Mutational series of a nanobody against a rosid expansin

The target was an expansin from rosids.

Target sequence: MFTTIAIYRAGIVPVQYRRVPCRKSGGVKFQLSGNPYFLIVLIYNVADAGDILRVLVKGSKTDWAPMTHNWGQNWHTGLKLVGQDLSFWVTTSDRKAVKFLSIVPSYWQFGQTYQGSINF

Starting nanobody (VHH), numbered sequentially along the chain: EVQLVESGGGLVQAGGSLRLSCAASGFTAPILISGWYRQAPGKQRVVVASIAHNGSTEYPDSVKGRFTISRDNAKNTVYLQMNSLKPEDTAVYYCAKITVSGLRFWNHWGQGTQVTVSS

The two are predicted to dock like this:
């Protein structure tokens, strides 16, 4: 025997773990900023599904409305959404679309991050 | 070092006009939103005008039609034109900007300029 046979013979366990596409920990994250008349959202922790092409936002008292893309991962709207639950409808370049329903509670505050239960 | 410097405040009669300026320096990250906020004595600071990177503007109803935010990118300056001023517009006015760097928003504030509207 070699006490390290499983280590050194022919099947030394590869130090290199299997390289899999990292599934992000948890769902997509939404960080809120701006002011009561201009909501900005930073959308991140997106699984490897391509770029975000379109974002719609819905307050508990509104219909779905498109958000304007700033650049990078930032989107904004002029809708007055303070005090409302928020939902986001996100479409990625690989044509997946996911609705994140009521993931932001009505008592939300600017500067906070909210996380959905799903990812792409 | 990021700096925001407000100017143009002062005393004005009701019905009059003032133009505030906010000169910016030291910003290395792109600016998502610039805004004007005001704080009356004993009150919370509230937004009165916003302008996004793409030029979109928003105002609360209390000042819509009277206040106009604009910018001159060549001078790194944002303006607030205040018309038809009322005594309730009396406040310290602050310039603010939001930038994003990495996965984080950054809020930047000026020191404020006093606006007093006499009846």
């Amino acid at each position: 025997m070699f006490t390290t046979i499983a280590i050194y013979r022919a099947g030394i366990v590869p130090v290199q773990y299997r390289r899999v596409p990292c599934r992000k920990s948890g769902g997509v994250k939404f960080q809120l900023s701006g002011n009561p008349y201009f909501l900005i959202v930073l959308i991140y922790n997106v699984a490897d599904a391509g770029d975000i092409l379109r974002v719609l936002v819905k307050g508990s008292k509104t219909d779905w409305a498109p958000m304007t893309h700033n650049w990078g991962q930032n989107w904004h709207t002029g809708l007055k959404l303070v005090g409302q639950d928020l939902s986001f409808w996100v479409t990625t370049s690989d044509r997946k679309a996911v609705k994140f329903l009521s993931i932001v509670p009505s008592y939300w505050q600017f500067g906070q991050t909210y996380q959905g239960s799903i990812n792409f | 070092e990021v700096q925001l410097v407000e100017s143009g405040g002062g005393l004005v009669q009701a019905g009059g006009s003032l133009r505030l300026s906010c000169a910016a320096s030291g910003f290395t990250a792109p600016i998502l939103i610039s805004g004007w906020y005001r704080q009356a004595p004993g009150k919370q600071r509230v937004v009165v005008a916003s302008i996004a990177h793409n030029g979109s503007t928003e105002y609360p109803d209390s000042v819509k039609g009277r206040f106009t935010i604009s910018r001159d990118n060549a001078k790194n300056t944002v303006y607030l034109q205040m018309n038809s001023l009322k005594p309730e517009d009396t406040a310290v006015y602050y310039c603010a900007k939001i930038t994003v760097s990495g996965l984080r928003f950054w809020n930047h504030w000026g020191q404020g300029t006093q606006v007093t509207v006499s009846s």

All structures and outcomes described here were predicted by computation, and none was measured.

Design 1. The CDR3 mutation F105H was favored by the calculation over the starting nanobody. Phe105 had lain against target Gln31, Leu32, Ser33, Ile40 and Leu42. Histidine gave up the target's Leu32 and Ile40 but formed hydrogen bonds to Gln31 and Asn74, while the backbone of binder Leu32 bonded to target Asn70. A polar ring probably suited this partly polar strand surface, and the design became the incumbent.

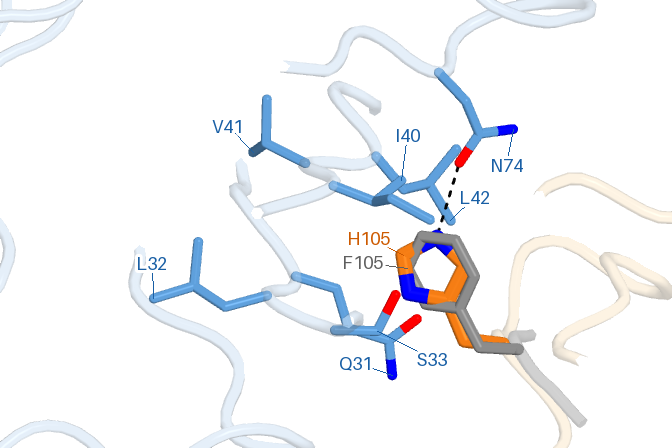
F105H near target Gln31, Ser33, Leu42 and Asn74, with the old side chain gray, the new one orange and target residues blue. In every panel, a dashed line is a polar contact in that particular model; the text counts only contacts that most of the models share.

Design 2. A52F, in CDR2, was strongly disfavored relative to the incumbent. The methyl group of Ala52 had rested on target Phe38, and with phenylalanine there the nanobody could not be placed reliably. The site probably lacked room for a ring, and alanine was retained.

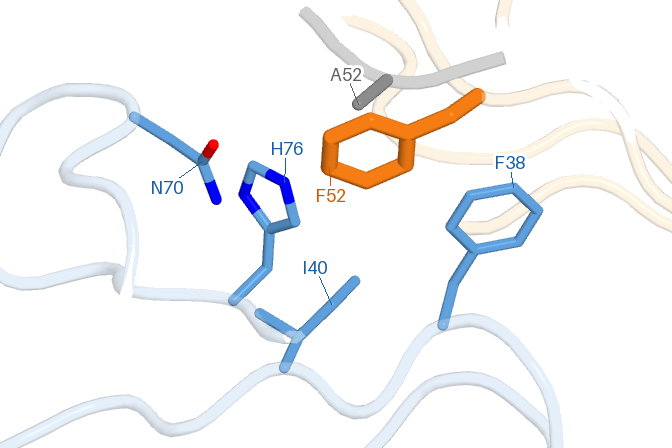
A52F beside target Phe38, Ile40, Asn70 and His76.

Design 3. The calculation favored E58I in CDR2. In the incumbent, Glu58 had touched only target Phe38, whereas isoleucine also reached Tyr37 and Gly78 in the target's loops. A hydrophobic side chain plausibly matched this aromatic patch better than a carboxylate. Binder His53 also gained contact with target Asn70, and binder Leu103 a backbone hydrogen bond to target Gln31. E58I was carried forward with F105H.

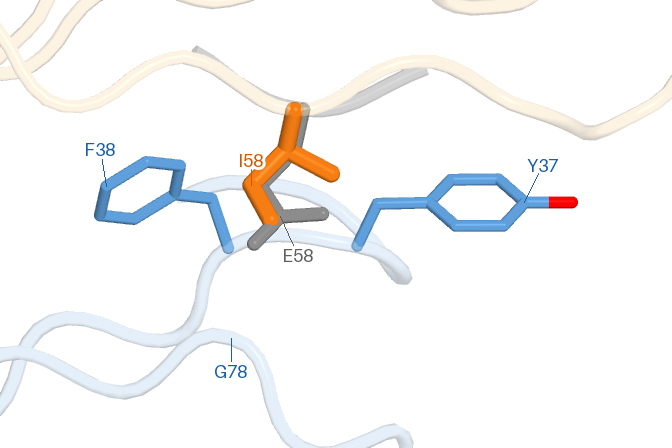
E58I with target Tyr37, Phe38 and Gly78.

Design 4. H105F, which returned phenylalanine to CDR3, was disfavored. Like histidine, it lay against target Gln31, Ser33 and Leu42, but the hydrogen bonds to Gln31, Ser33 and Asn74 disappeared, as did the backbone bond from binder Leu103. This agreed with design 1 in suggesting that polar contacts mattered here, and His105 stayed.

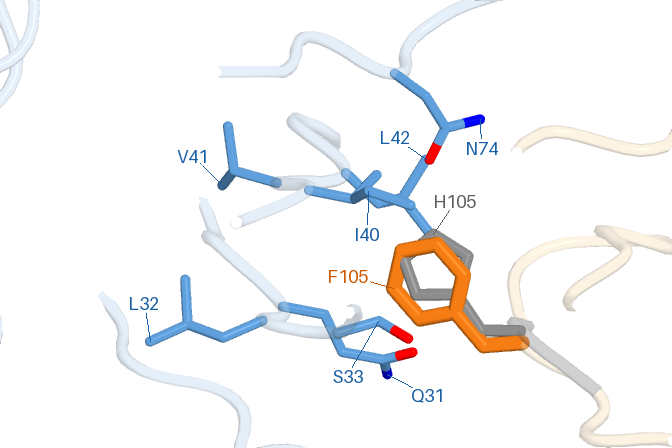
H105F near target Gln31, Ser33, Leu42 and Asn74, with the old binder superimposed on the new pose.

Design 5. The mutation I98N, also in CDR3, was heavily disfavored and was dropped. Ile98 had sat against Gly34 in a target loop, and asparagine exchanged that contact for a hydrogen bond to target Ser33. The bond apparently did not repay the lost nonpolar packing and the cost of stripping water from an amide.

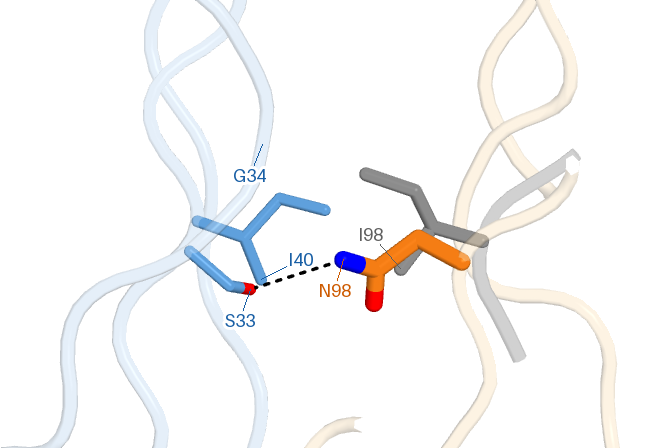
I98N beside target Ser33, Gly34 and Ile40.

Design 6. In CDR2, H53R was favored by the calculation. Both histidine and arginine contacted target Asn70 and Trp71, so no new partner explained the gain. Arginine can form a cation–π interaction with tryptophan, although such a role here was only an inference. The incumbent now carried F105H, E58I and H53R.

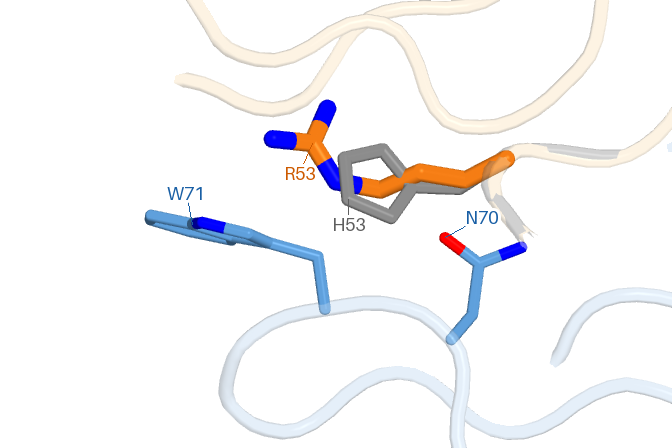
H53R with target Asn70 and Trp71.

Design 7. The calculation disfavored V100L in CDR3. Val100 had touched target Trp71. Leucine kept that contact and extended to target Leu42, while binder His105 picked up target Ile40. The added contacts did not account for the result, though the longer side chain may have fitted with some strain. Valine was kept.

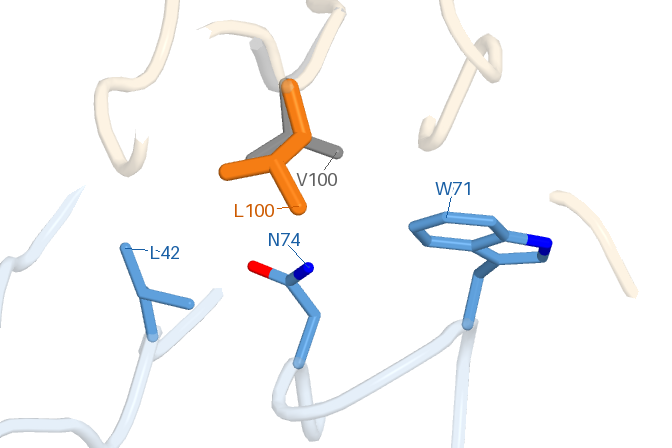
V100L near target Leu42, Trp71 and Asn74.

Design 8. S50T, in CDR2, was essentially neutral. Threonine preserved the hydrogen bond that Ser50 made to Asn35 in a target loop and added contact with target Phe38. The extra methyl group appeared to be tolerated without clear benefit, and the incumbent retained serine.

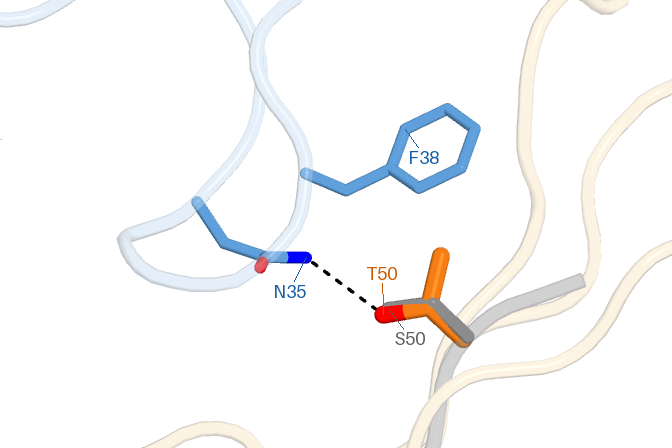
S50T beside target Asn35 and Phe38.

Design 9. The CDR2 mutation R53M was disfavored by a wide margin. Methionine still met target Trp71 but no longer touched Asn70, and the backbone bond from binder Leu103 to target Gln31 was lost. A long nonpolar chain seemed a poor substitute for a polar group beside the Asn70 amide. Arg53 remained.

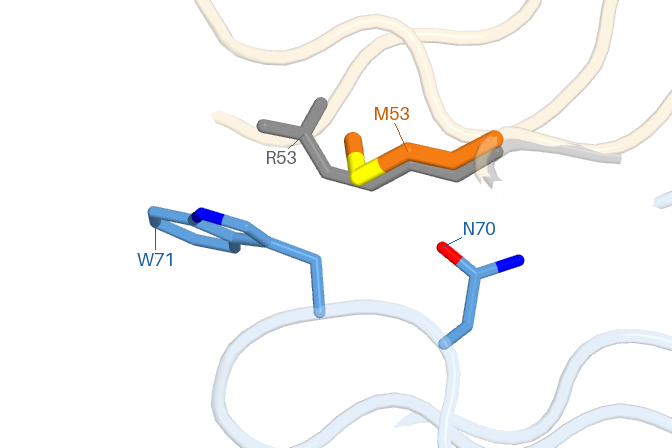
R53M with target Asn70 and Trp71.

Design 10. Shortening a CDR3 side chain with V100A was disfavored. Alanine still touched target Trp71, and binder His105 gained a hydrogen bond to target Ser33, so the contacts offered no clear cause. Taken with design 7, the result suggested that valine, which was retained, was close to the preferred size.

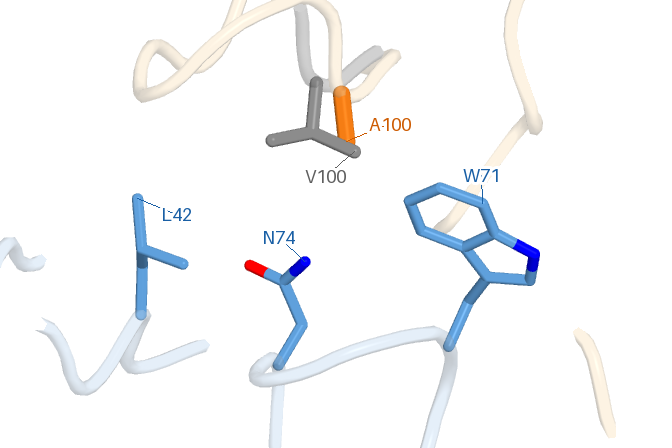
V100A near target Leu42, Trp71 and Asn74.

Design 11. P30I, in CDR1, was strongly disfavored and was not kept. Isoleucine leaned on target Trp71 just as proline had, leaving the penalty unexplained by contacts. Because the proline ring restricts the backbone, Pro30 may have helped hold CDR1 in a shape suited to the target.

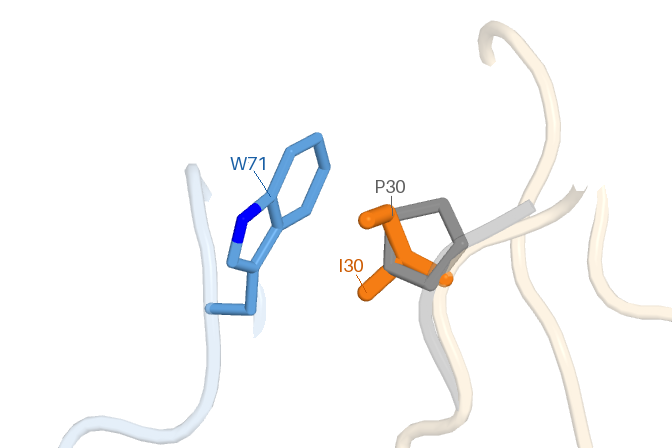
P30I beside target Trp71.

Design 12. The calculation heavily disfavored H105R in CDR3. Arginine formed hydrogen bonds to target Gln31, Ser33 and Asn74, but lacked histidine's packing against Ser33 and Leu42, and its own backbone no longer bonded to Gln31. Hydrogen bonds from a flexible, charged chain apparently could not replace the fit of a compact ring, and histidine was kept.

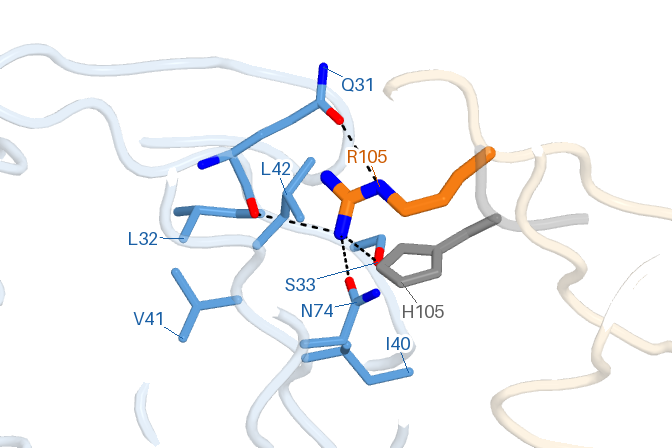
H105R among target Gln31, Ser33, Leu42 and Asn74.

Design 13. In CDR1, L32M was strongly disfavored. Binder Leu32 had nestled among target Ile40, Asn70 and Asn74, with a backbone hydrogen bond to Asn70. The methionine variant yielded no dependable model of the complex. Since the two side chains are similar in size, leucine's branched shape may have been important, and it was retained.

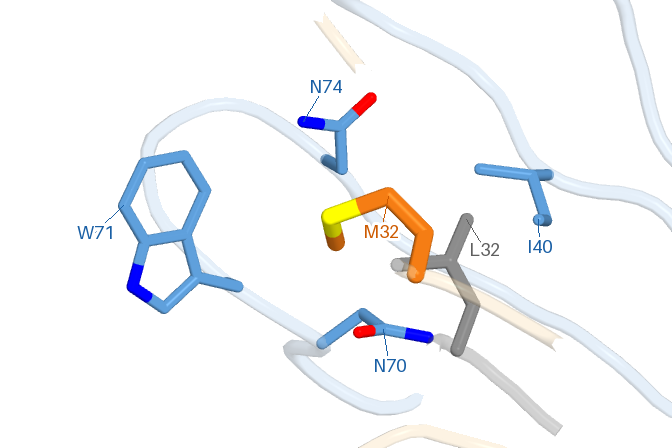
Binder L32M with target Ile40, Asn70, Trp71 and Asn74.

Design 14. S50R, in CDR2, was disfavored by a large margin and was discarded. Ser50 had bonded to target Asn35, whereas with arginine the nanobody's position on the target was uncertain. Given that threonine was tolerated, the site probably accepted a small hydroxyl residue but not a long, charged one.

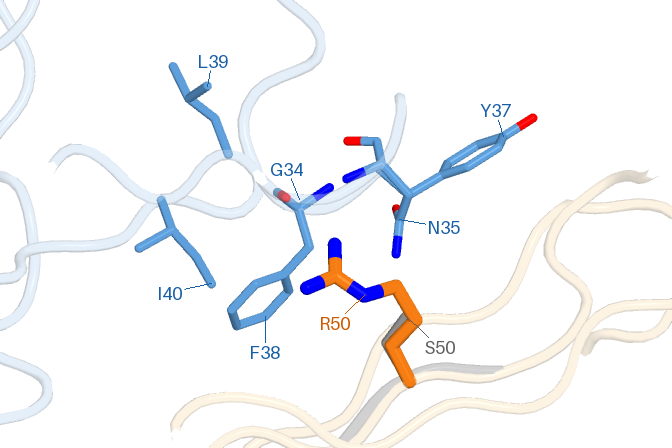
S50R near target Asn35, Tyr37 and Phe38, with the variant superimposed on the earlier design's pose.

Design 15. The CDR1 mutation P30Y was heavily disfavored. Tyrosine kept proline's contact with target Trp71 but found no further partner, and binder Leu103 lost its backbone bond to target Gln31. An aromatic ring beside the tryptophan seemingly did not make up for the loss of proline, which stayed in the incumbent.

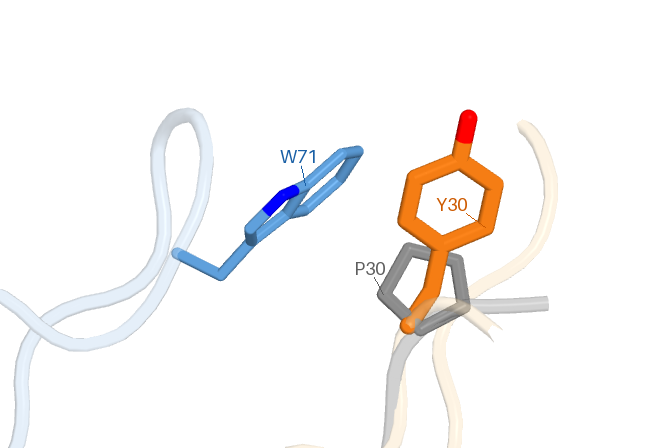
P30Y next to target Trp71.

Design 16. Removing a CDR3 side chain with R104G was disfavored. Arginine and glycine alike only grazed target Gln31 and Leu42, but the neighboring binder Leu103 lost its backbone bond to Gln31. Glycine may have loosened the loop, making the effect indirect. Arg104 was retained.

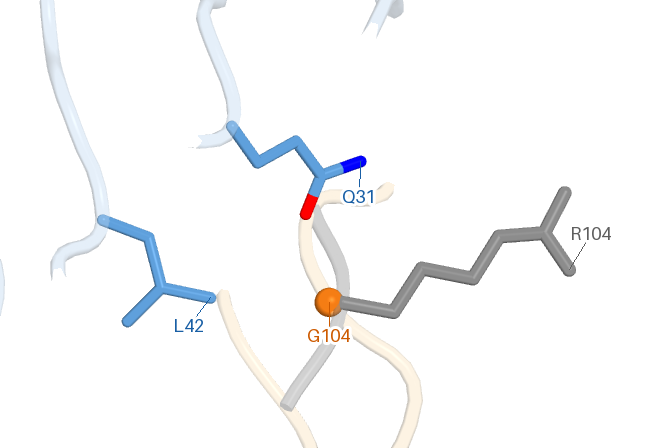
R104G near target Gln31 and Leu42.

Design 17. The calculation strongly disfavored P30W in CDR1. Contact with target Trp71 persisted, and binder His105 gained a bond to target Ser33. However, binder Leu32 and Arg53 both stopped packing against target Asn70, and binder Leu103 lost its backbone bond. The bulky indole may have displaced its neighbors, and the mutation was dropped.

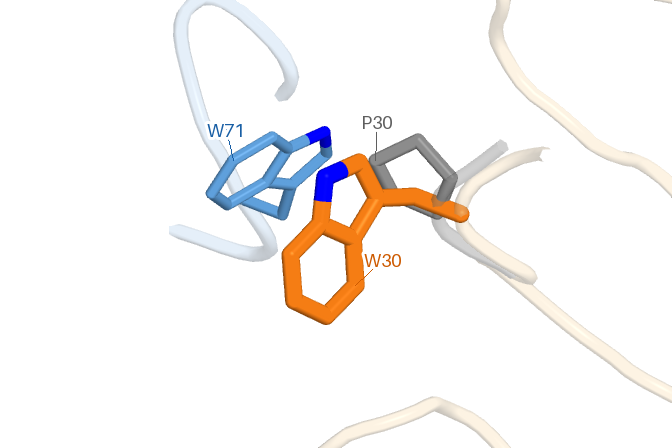
P30W with target Trp71.

Design 18. P30L, at the same CDR1 position, was disfavored by a wide margin, leaving the incumbent unchanged. Leucine touched target Trp71 as proline had, while binder Leu103 again lost its bond to target Gln31. Aliphatic and aromatic replacements had all fared poorly despite reaching Trp71, which pointed to proline's rigidity or compactness.

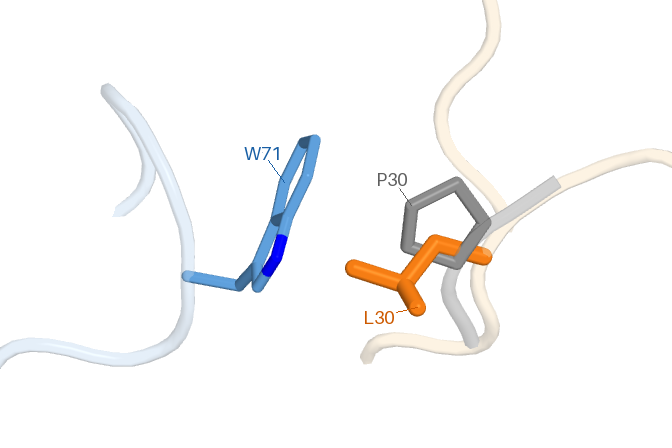
P30L beside target Trp71.

Design 19. In CDR3, H105L was strongly disfavored and was not adopted. Leucine preserved the backbone bond to target Gln31 and the packing against Gln31, Ser33 and Leu42, and both it and binder Ile98 gained contact with target Ile40. The hydrogen bond to target Asn74 was lost, along with the backbone bond from binder Leu103. Extra hydrophobic contact apparently did not compensate for those polar interactions.

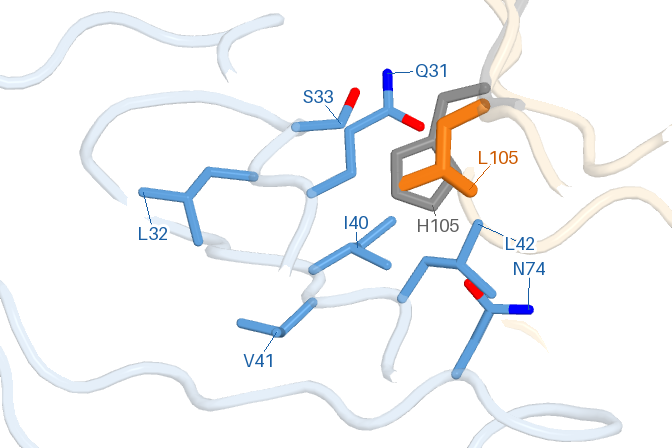
H105L among target Gln31, Ser33, Ile40, Leu42 and Asn74.

The best design overall was design 6, carrying H53R, E58I and F105H. The calculation strongly favored it over the starting nanobody, and its interface was predicted with confidence.

Final sequence: EVQLVESGGGLVQAGGSLRLSCAASGFTAPILISGWYRQAPGKQRVVVASIARNGSTIYPDSVKGRFTISRDNAKNTVYLQMNSLKPEDTAVYYCAKITVSGLRHWNHWGQGTQVTVSS

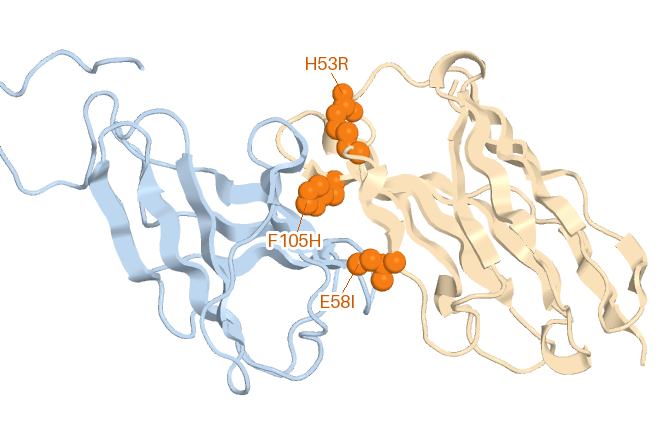
The final complex, with the target pale blue, the binder pale orange and the side chains from H53R, E58I and F105H as orange spheres.

The predictions favored a binder that met the target's aromatic patches with closely fitting side chains. Around target Tyr37 and Phe38, this meant a hydrophobic residue at binder position 58 and a small one at 52. Around target Asn70 and Trp71, it meant proline at 30, branched leucine at 32, arginine at 53 and medium-sized valine at 100. Binder Ile33, Tyr37, Val47 and Pro60 also lined the modelled interface but were not varied.

Polar groups were favored at particular sites. Binder His105 combined packing on target Ser33 and Leu42 with hydrogen bonds to Gln31 and Asn74, and serine or threonine at position 50 suited target Asn35. Beside target Gly34, by contrast, the nonpolar Ile98 of the binder was preferred. The backbone bond from binder Leu103 to target Gln31 was often missing in disfavored designs, although its contribution was never isolated. The predictions argued against bulky residues at binder positions 30, 50 and 52, methionine at 32 or 53, glycine at 104, and either arginine or a purely hydrophobic side chain at 105.